Engineer: The target is a hemerythrin-like domain-containing protein from Planctomycetia: MPSKQVKDILEHIRSVHHQLNQVVCTLGAQEPDPRLQLLLRYLGRHEENFSKALKRYEKDAVGKGVLETWLQFSSDEIIDEAFQEVDLHMGMPPEEIIRNVLLLDTKLVKLYRDLAVSAPVPRVQELFVDLIQMEEGKEHQYARILQEWESG

The starting minibinder is: MTIEQLQARFEELKGILSPEAARLTRKALEWADKADRDRENKAYLRAAVRYTQGAVTADFDDAQEDELPDDYNLFDFFLALLRFLESLA

Analyst: Every structure and outcome here comes from computational prediction, with nothing measured in a lab.

Engineer: The first step is Y72F, in the binder's fourth helix. What happens?

Analyst: Computed binding is about the same, so the starting design remains the reference. Tyr72 rests against the target's Arg144. Without the hydroxyl, the ring also meets target Gln141 and Ile145, to no clear benefit.

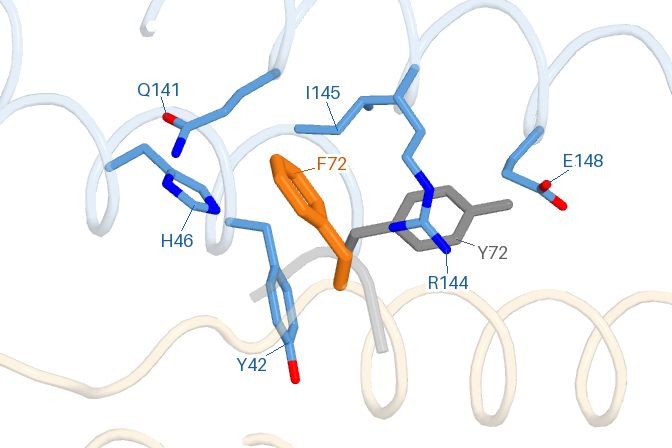
Y72F is shown near target Gln141, Arg144 and Ile145, with the old side chain gray, the new one orange and target residues blue. Only one of the repeated predictions is pictured each time, with dashes for its possible hydrogen bonds; a bond that most other predictions lack is treated as absent in the text.

Engineer: What about D76R, in the same helix?

Analyst: It is predicted to bind more tightly and becomes the reference. Asp76 puts a negative charge beside the target's Glu148, whereas arginine lies against that glutamate and forms a salt bridge. Turning repulsion into attraction probably explains the gain.

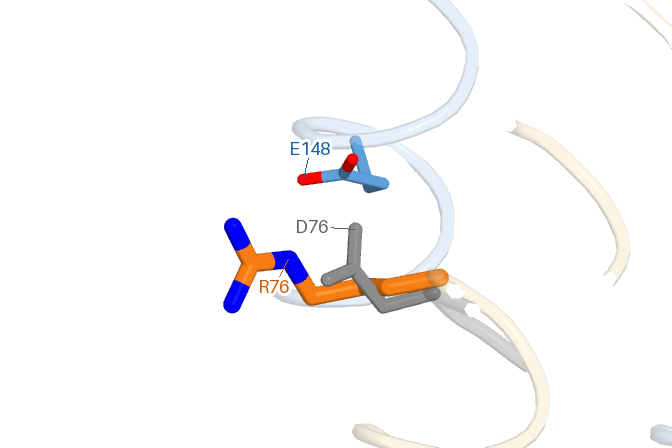
D76R is shown with target Glu148.

Engineer: And D62P, in the loop between the third and fourth helices?

Analyst: Computed binding goes up, and the substitution is kept. Neither residue holds a steady target contact, though binder Asp71 gains contact with target Arg45. Proline may stiffen the loop in a useful shape, but the contacts leave the cause open.

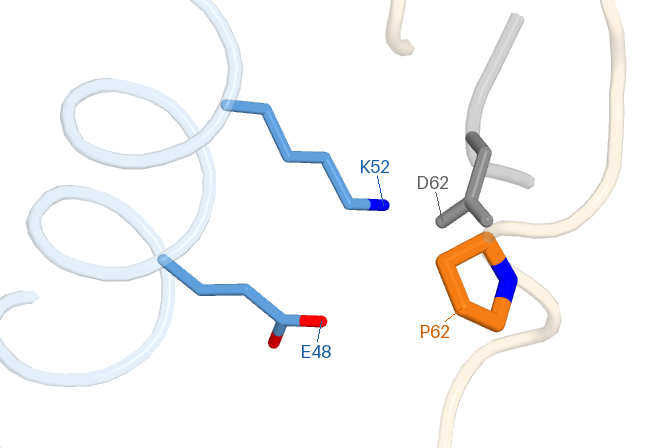
D62P is shown with target Glu48 and Lys52.

Engineer: How does Q53Y fare, in the third helix?

Analyst: It is expected to reduce affinity sharply, so Gln53 stays. Both side chains touch the target's Pro34, while binder Asp71 loses its packing against target Arg45. The bulky ring may fit poorly, though the contacts hardly explain so large a drop.

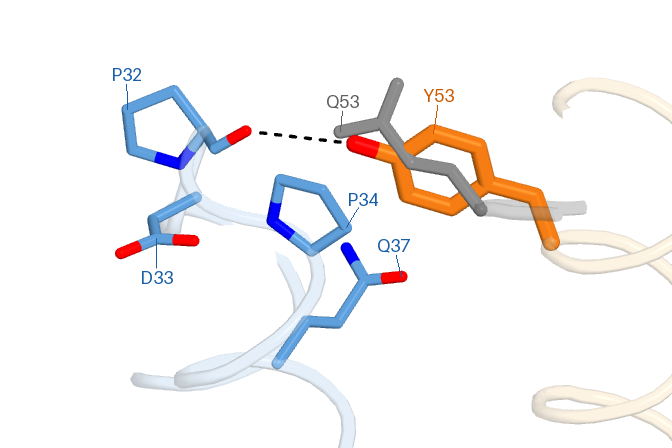
Q53Y appears beside target Pro34 and Gln37.

Engineer: What does L79E do in the fourth helix?

Analyst: The predicted effect is strongly negative, and the reference stands. Leu79 nestles among the target's Arg35, Leu38, Glu148 and Trp149. Glutamate trades that packing for a salt bridge to Arg35, while binder Glu86 loses its own bridge to that arginine. A charge pair seems a poor replacement for nonpolar contact here.

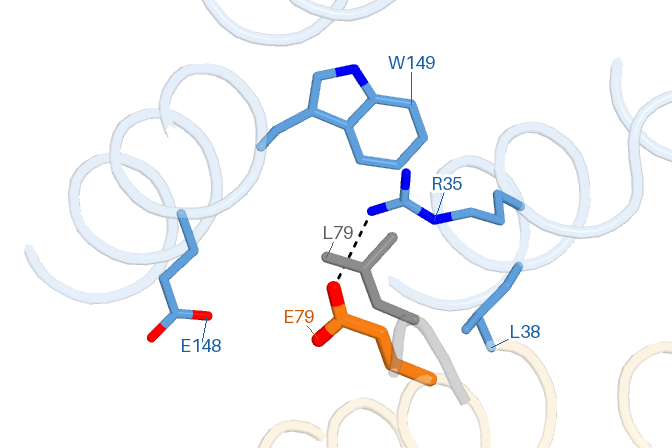
L79E is shown among target Arg35, Leu38, Glu148 and Trp149.

Engineer: And L79G, at the same position?

Analyst: It is predicted to bind far more weakly, so Leu79 stays. Glycine only grazes target Leu38, leaving the leucine's space unfilled, and may also destabilize the helix. Both replacements point to a need for hydrophobic bulk.

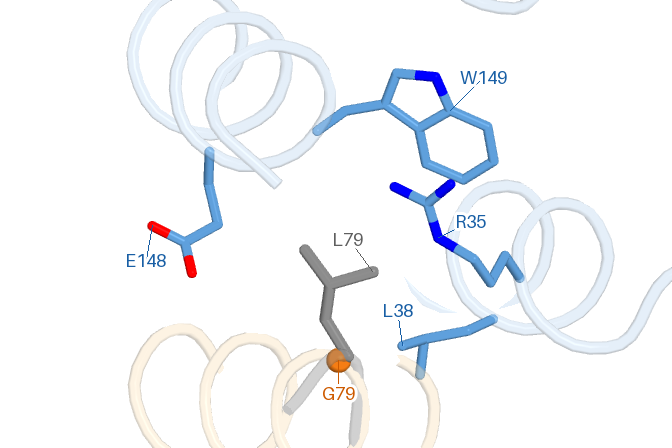
L79G is shown among target Arg35, Leu38, Glu148 and Trp149.

Engineer: What about T57I, in the third helix?

Analyst: Computed binding goes down steeply, and the reference keeps Thr57. The threonine only brushes the target's Gln37. The variant cannot be placed reliably on the target, so its contacts offer no explanation.

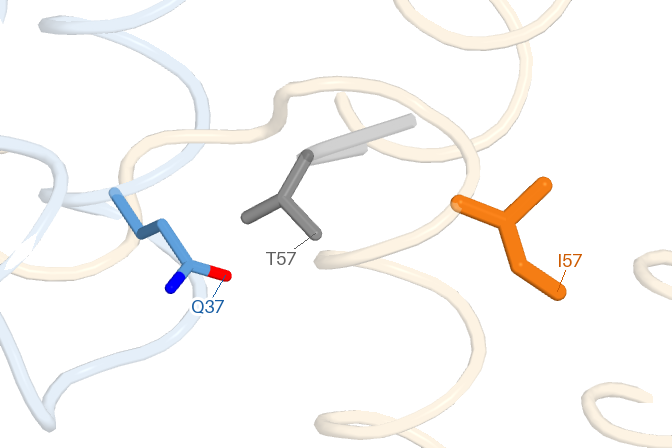
T57I is shown near target Gln37, with the variant laid onto the reference's pose.

Engineer: This step pairs D66G in the loop with P69E in the fourth helix. What follows?

Analyst: The pair is predicted to boost binding and joins the reference. Asp66 has no steady target contact, while glycine lightly touches target Arg45 and Asn49. Pro69 only skims Arg45, whereas glutamate forms a salt bridge with target Arg144. That bridge or a more flexible loop could help, but other contacts shift too, and neither substitution can be credited alone.

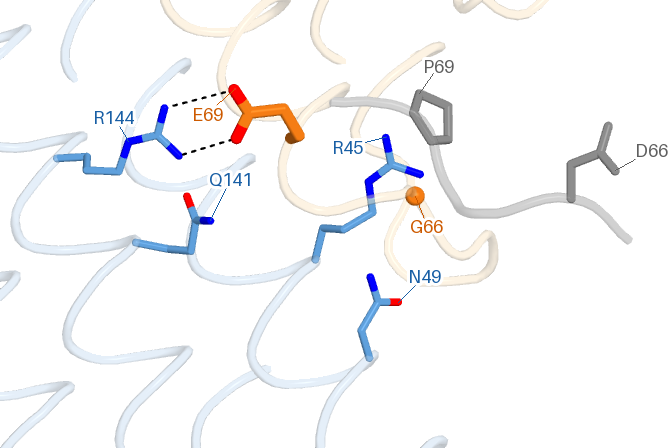
D66G/P69E is shown with target Arg45, Asn49 and Arg144, the old binder laid onto the new pose.

Engineer: How about F60Q, in the loop?

Analyst: It is expected to reduce affinity greatly, so it is dropped. Phe60 lies against the target's Leu38, Arg41, Tyr42 and Arg45, and glutamine keeps only Arg41. A smaller, polar side chain probably cannot cover this surface, where even the arginines offer nonpolar stems.

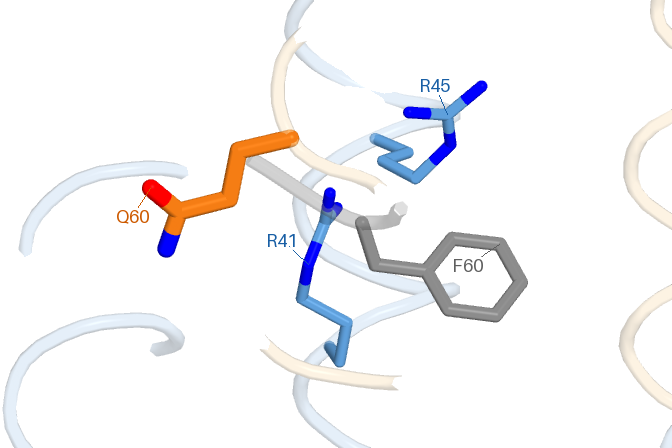
F60Q is shown with target Arg41 and Arg45, the old binder laid onto the new pose.

Engineer: And F75Y, in the fourth helix?

Analyst: The predicted effect is about neutral, and Phe75 stays. Either ring sits against the target's Leu38, Leu39, Tyr42 and Ile145. The hydroxyl adds a hydrogen bond to target Trp149, but binder Arg83 loses its hydrogen bonds to the target backbone, perhaps cancelling any gain.

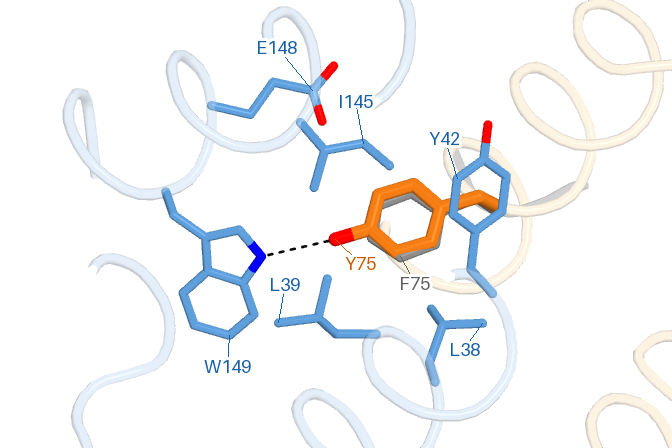
F75Y appears among target Leu38, Leu39, Tyr42, Ile145 and Trp149.

Engineer: What does D71P do, early in that helix?

Analyst: Computed binding hardly moves, leaving the reference unchanged. Asp71 touches the target's Tyr42, hydrogen-bonds to its His46 and forms a salt bridge with its Arg45. Proline merely grazes Tyr42, but the backbone at binder Asp61 and Gly66 gains hydrogen bonds to Arg45, which may compensate.

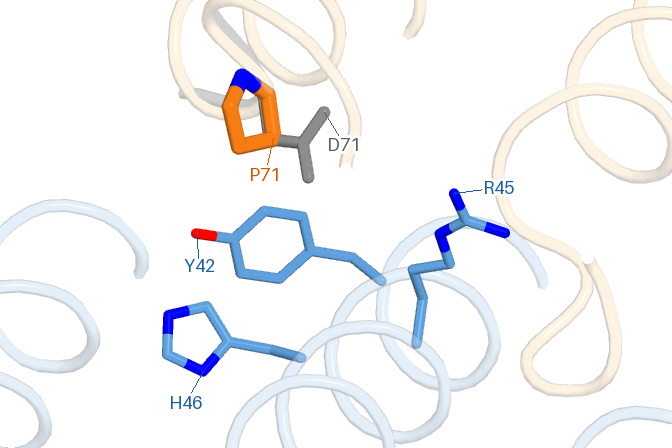
D71P is shown with target Tyr42, Arg45 and His46.

Engineer: And R76Q, farther along the helix?

Analyst: It is predicted to diminish binding, so Arg76 stays. Glutamine still touches target Glu148, but a hydrogen bond replaces the salt bridge. Arginine's advantage over both aspartate and glutamine suggests that the positive charge itself matters.

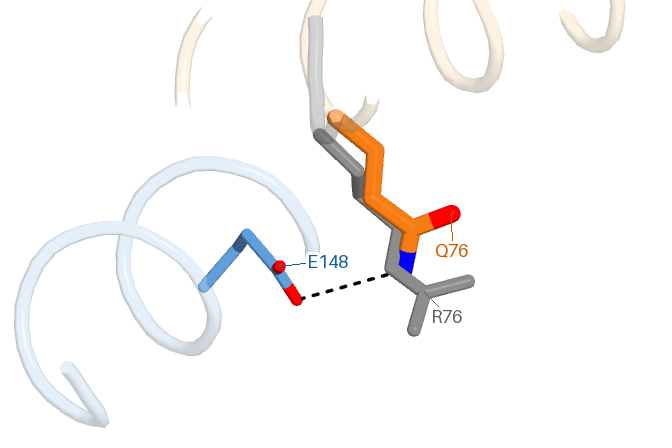
R76Q is shown with target Glu148.

Engineer: What about W31Q/Q64E, in the second helix and the loop?

Analyst: Expected affinity is essentially unchanged, and neither is kept. Binder position 31 makes no steady target contact with either residue. Position 64 hydrogen-bonds to target Arg45 through its backbone, which glutamine and glutamate supply alike.

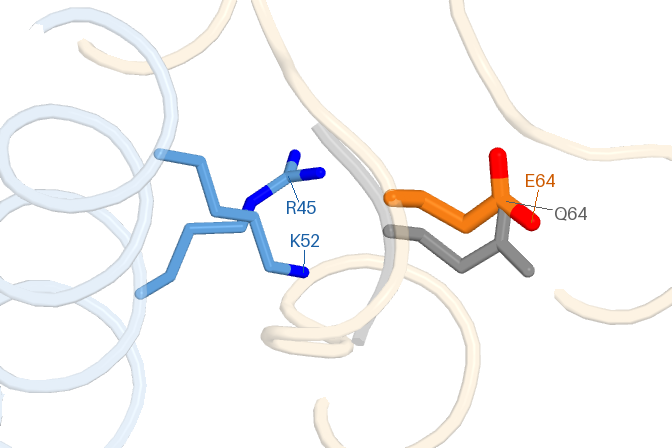
Q64E appears near target Arg45 and Lys52.

Engineer: How does the loop substitution F60Y compare?

Analyst: It is predicted to bind more weakly, so Phe60 remains. Tyrosine keeps contact with target Arg45 but gives up Leu38, Arg41 and Tyr42 on that same target helix. As with glutamine, added polarity seems to suit this spot poorly, even with the ring retained.

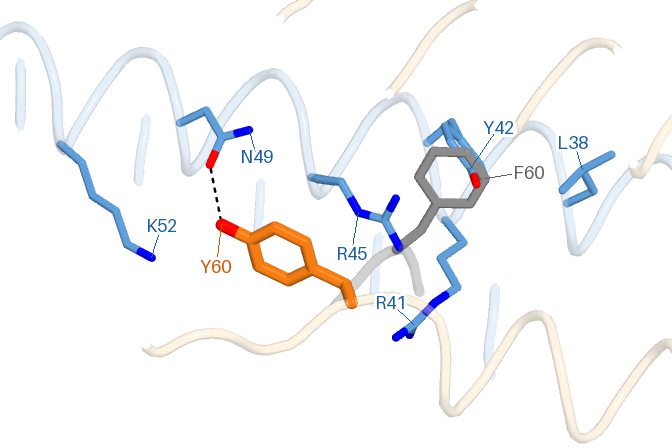
F60Y is shown with target Leu38, Arg41, Tyr42 and Arg45.

Engineer: And V56A/A63Y, in the third helix and the loop?

Analyst: Computed binding goes down a long way, and the reference holds. Val56 leans on the target's Leu38 and Arg41, contacts the shorter alanine loses. Ala63 makes a backbone hydrogen bond to target Lys52, while tyrosine finds no steady partner. Either substitution, or both, could be responsible.

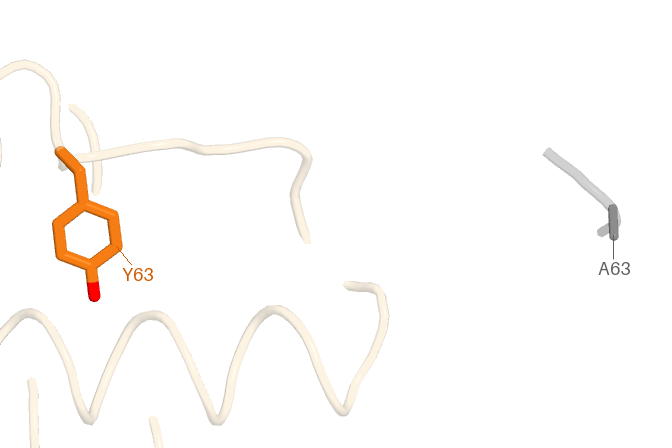
A63Y is shown with the old binder laid onto the new pose and no target residue close enough to draw.

Engineer: What comes of D59A/L68P, in the helices flanking the loop?

Analyst: The pair is expected to enhance affinity and enters the reference. Ala59 gives up the aspartate's salt bridge to target Arg45 but keeps the backbone hydrogen bond. Leu68 rests on target His46 and Gln141, which proline only brushes. Binder Phe75 does gain contact with target Trp149, yet the contacts do not clearly explain the result or single out either substitution.

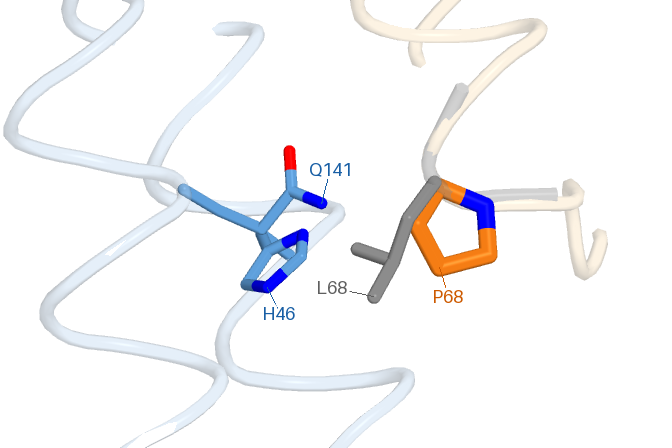
L68P is shown with target His46 and Gln141.

Engineer: And D71Q, in the fourth helix?

Analyst: Predicted binding stays about level, so Asp71 is retained. Glutamine keeps contact with the target's Tyr42, replaces the salt bridge to its Arg45 with packing, and hydrogen-bonds to its Asn49. As the proline variant also suggests, the charge here seems dispensable.

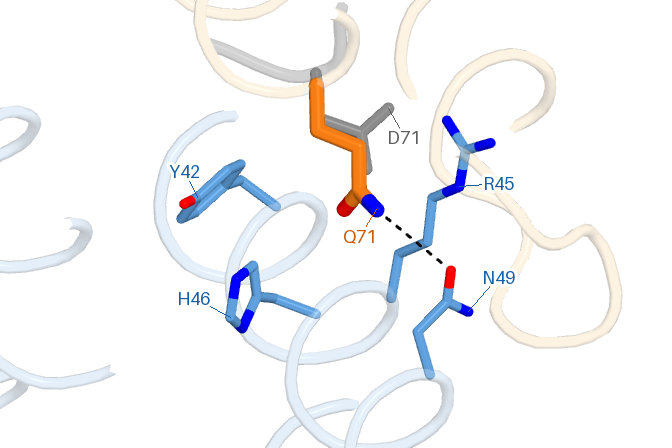
D71Q is shown with target Tyr42, Arg45 and Asn49.

Engineer: Which design ranks best overall?

Analyst: The one carrying D59A/D62P/D66G/L68P/P69E/D76R. It is predicted to bind far more tightly than the start, with a confidently modelled interface: MTIEQLQARFEELKGILSPEAARLTRKALEWADKADRDRENKAYLRAAVRYTQGAVTAAFDPAQEGEPEDDYNLFRFFLALLRFLESLA

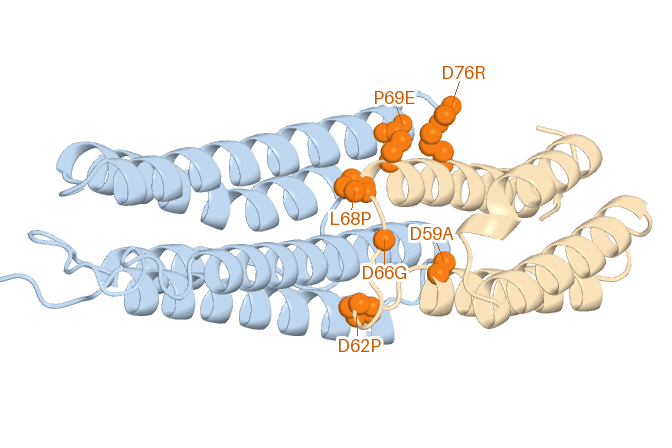
The whole final complex shows the target in pale blue and the binder in pale orange, with side chains that differ from the start as orange spheres.

Engineer: What does this target want from a binder?

Analyst: The predictions favor a hydrophobic face against the target's Leu38, Tyr42 and Trp149. On the binder, that means phenylalanine at 60, leucine at 79 and an aromatic ring at 75, where phenylalanine and tyrosine do about equally well. Binder Val56, Phe78 and Leu82 complete that face, though no step isolates their contributions.

Around it, they favor complementary charges: arginine at binder position 76 facing target Glu148, and possibly glutamate at 69 facing target Arg144. The binder's loop grips target Arg45, Asn49 and Lys52 through its backbone, and Pro62 is favored there. Gly66 with Glu69, and Ala59 with Pro68, are supported only as pairs. Binder positions 71 and 72 tolerate the substitutions tried.

The predictions argue against polar replacements for binder Phe60, glutamate or glycine at 79, losing the positive charge at 76, tyrosine at 53, isoleucine at 57, and combining alanine at 56 with tyrosine at 63.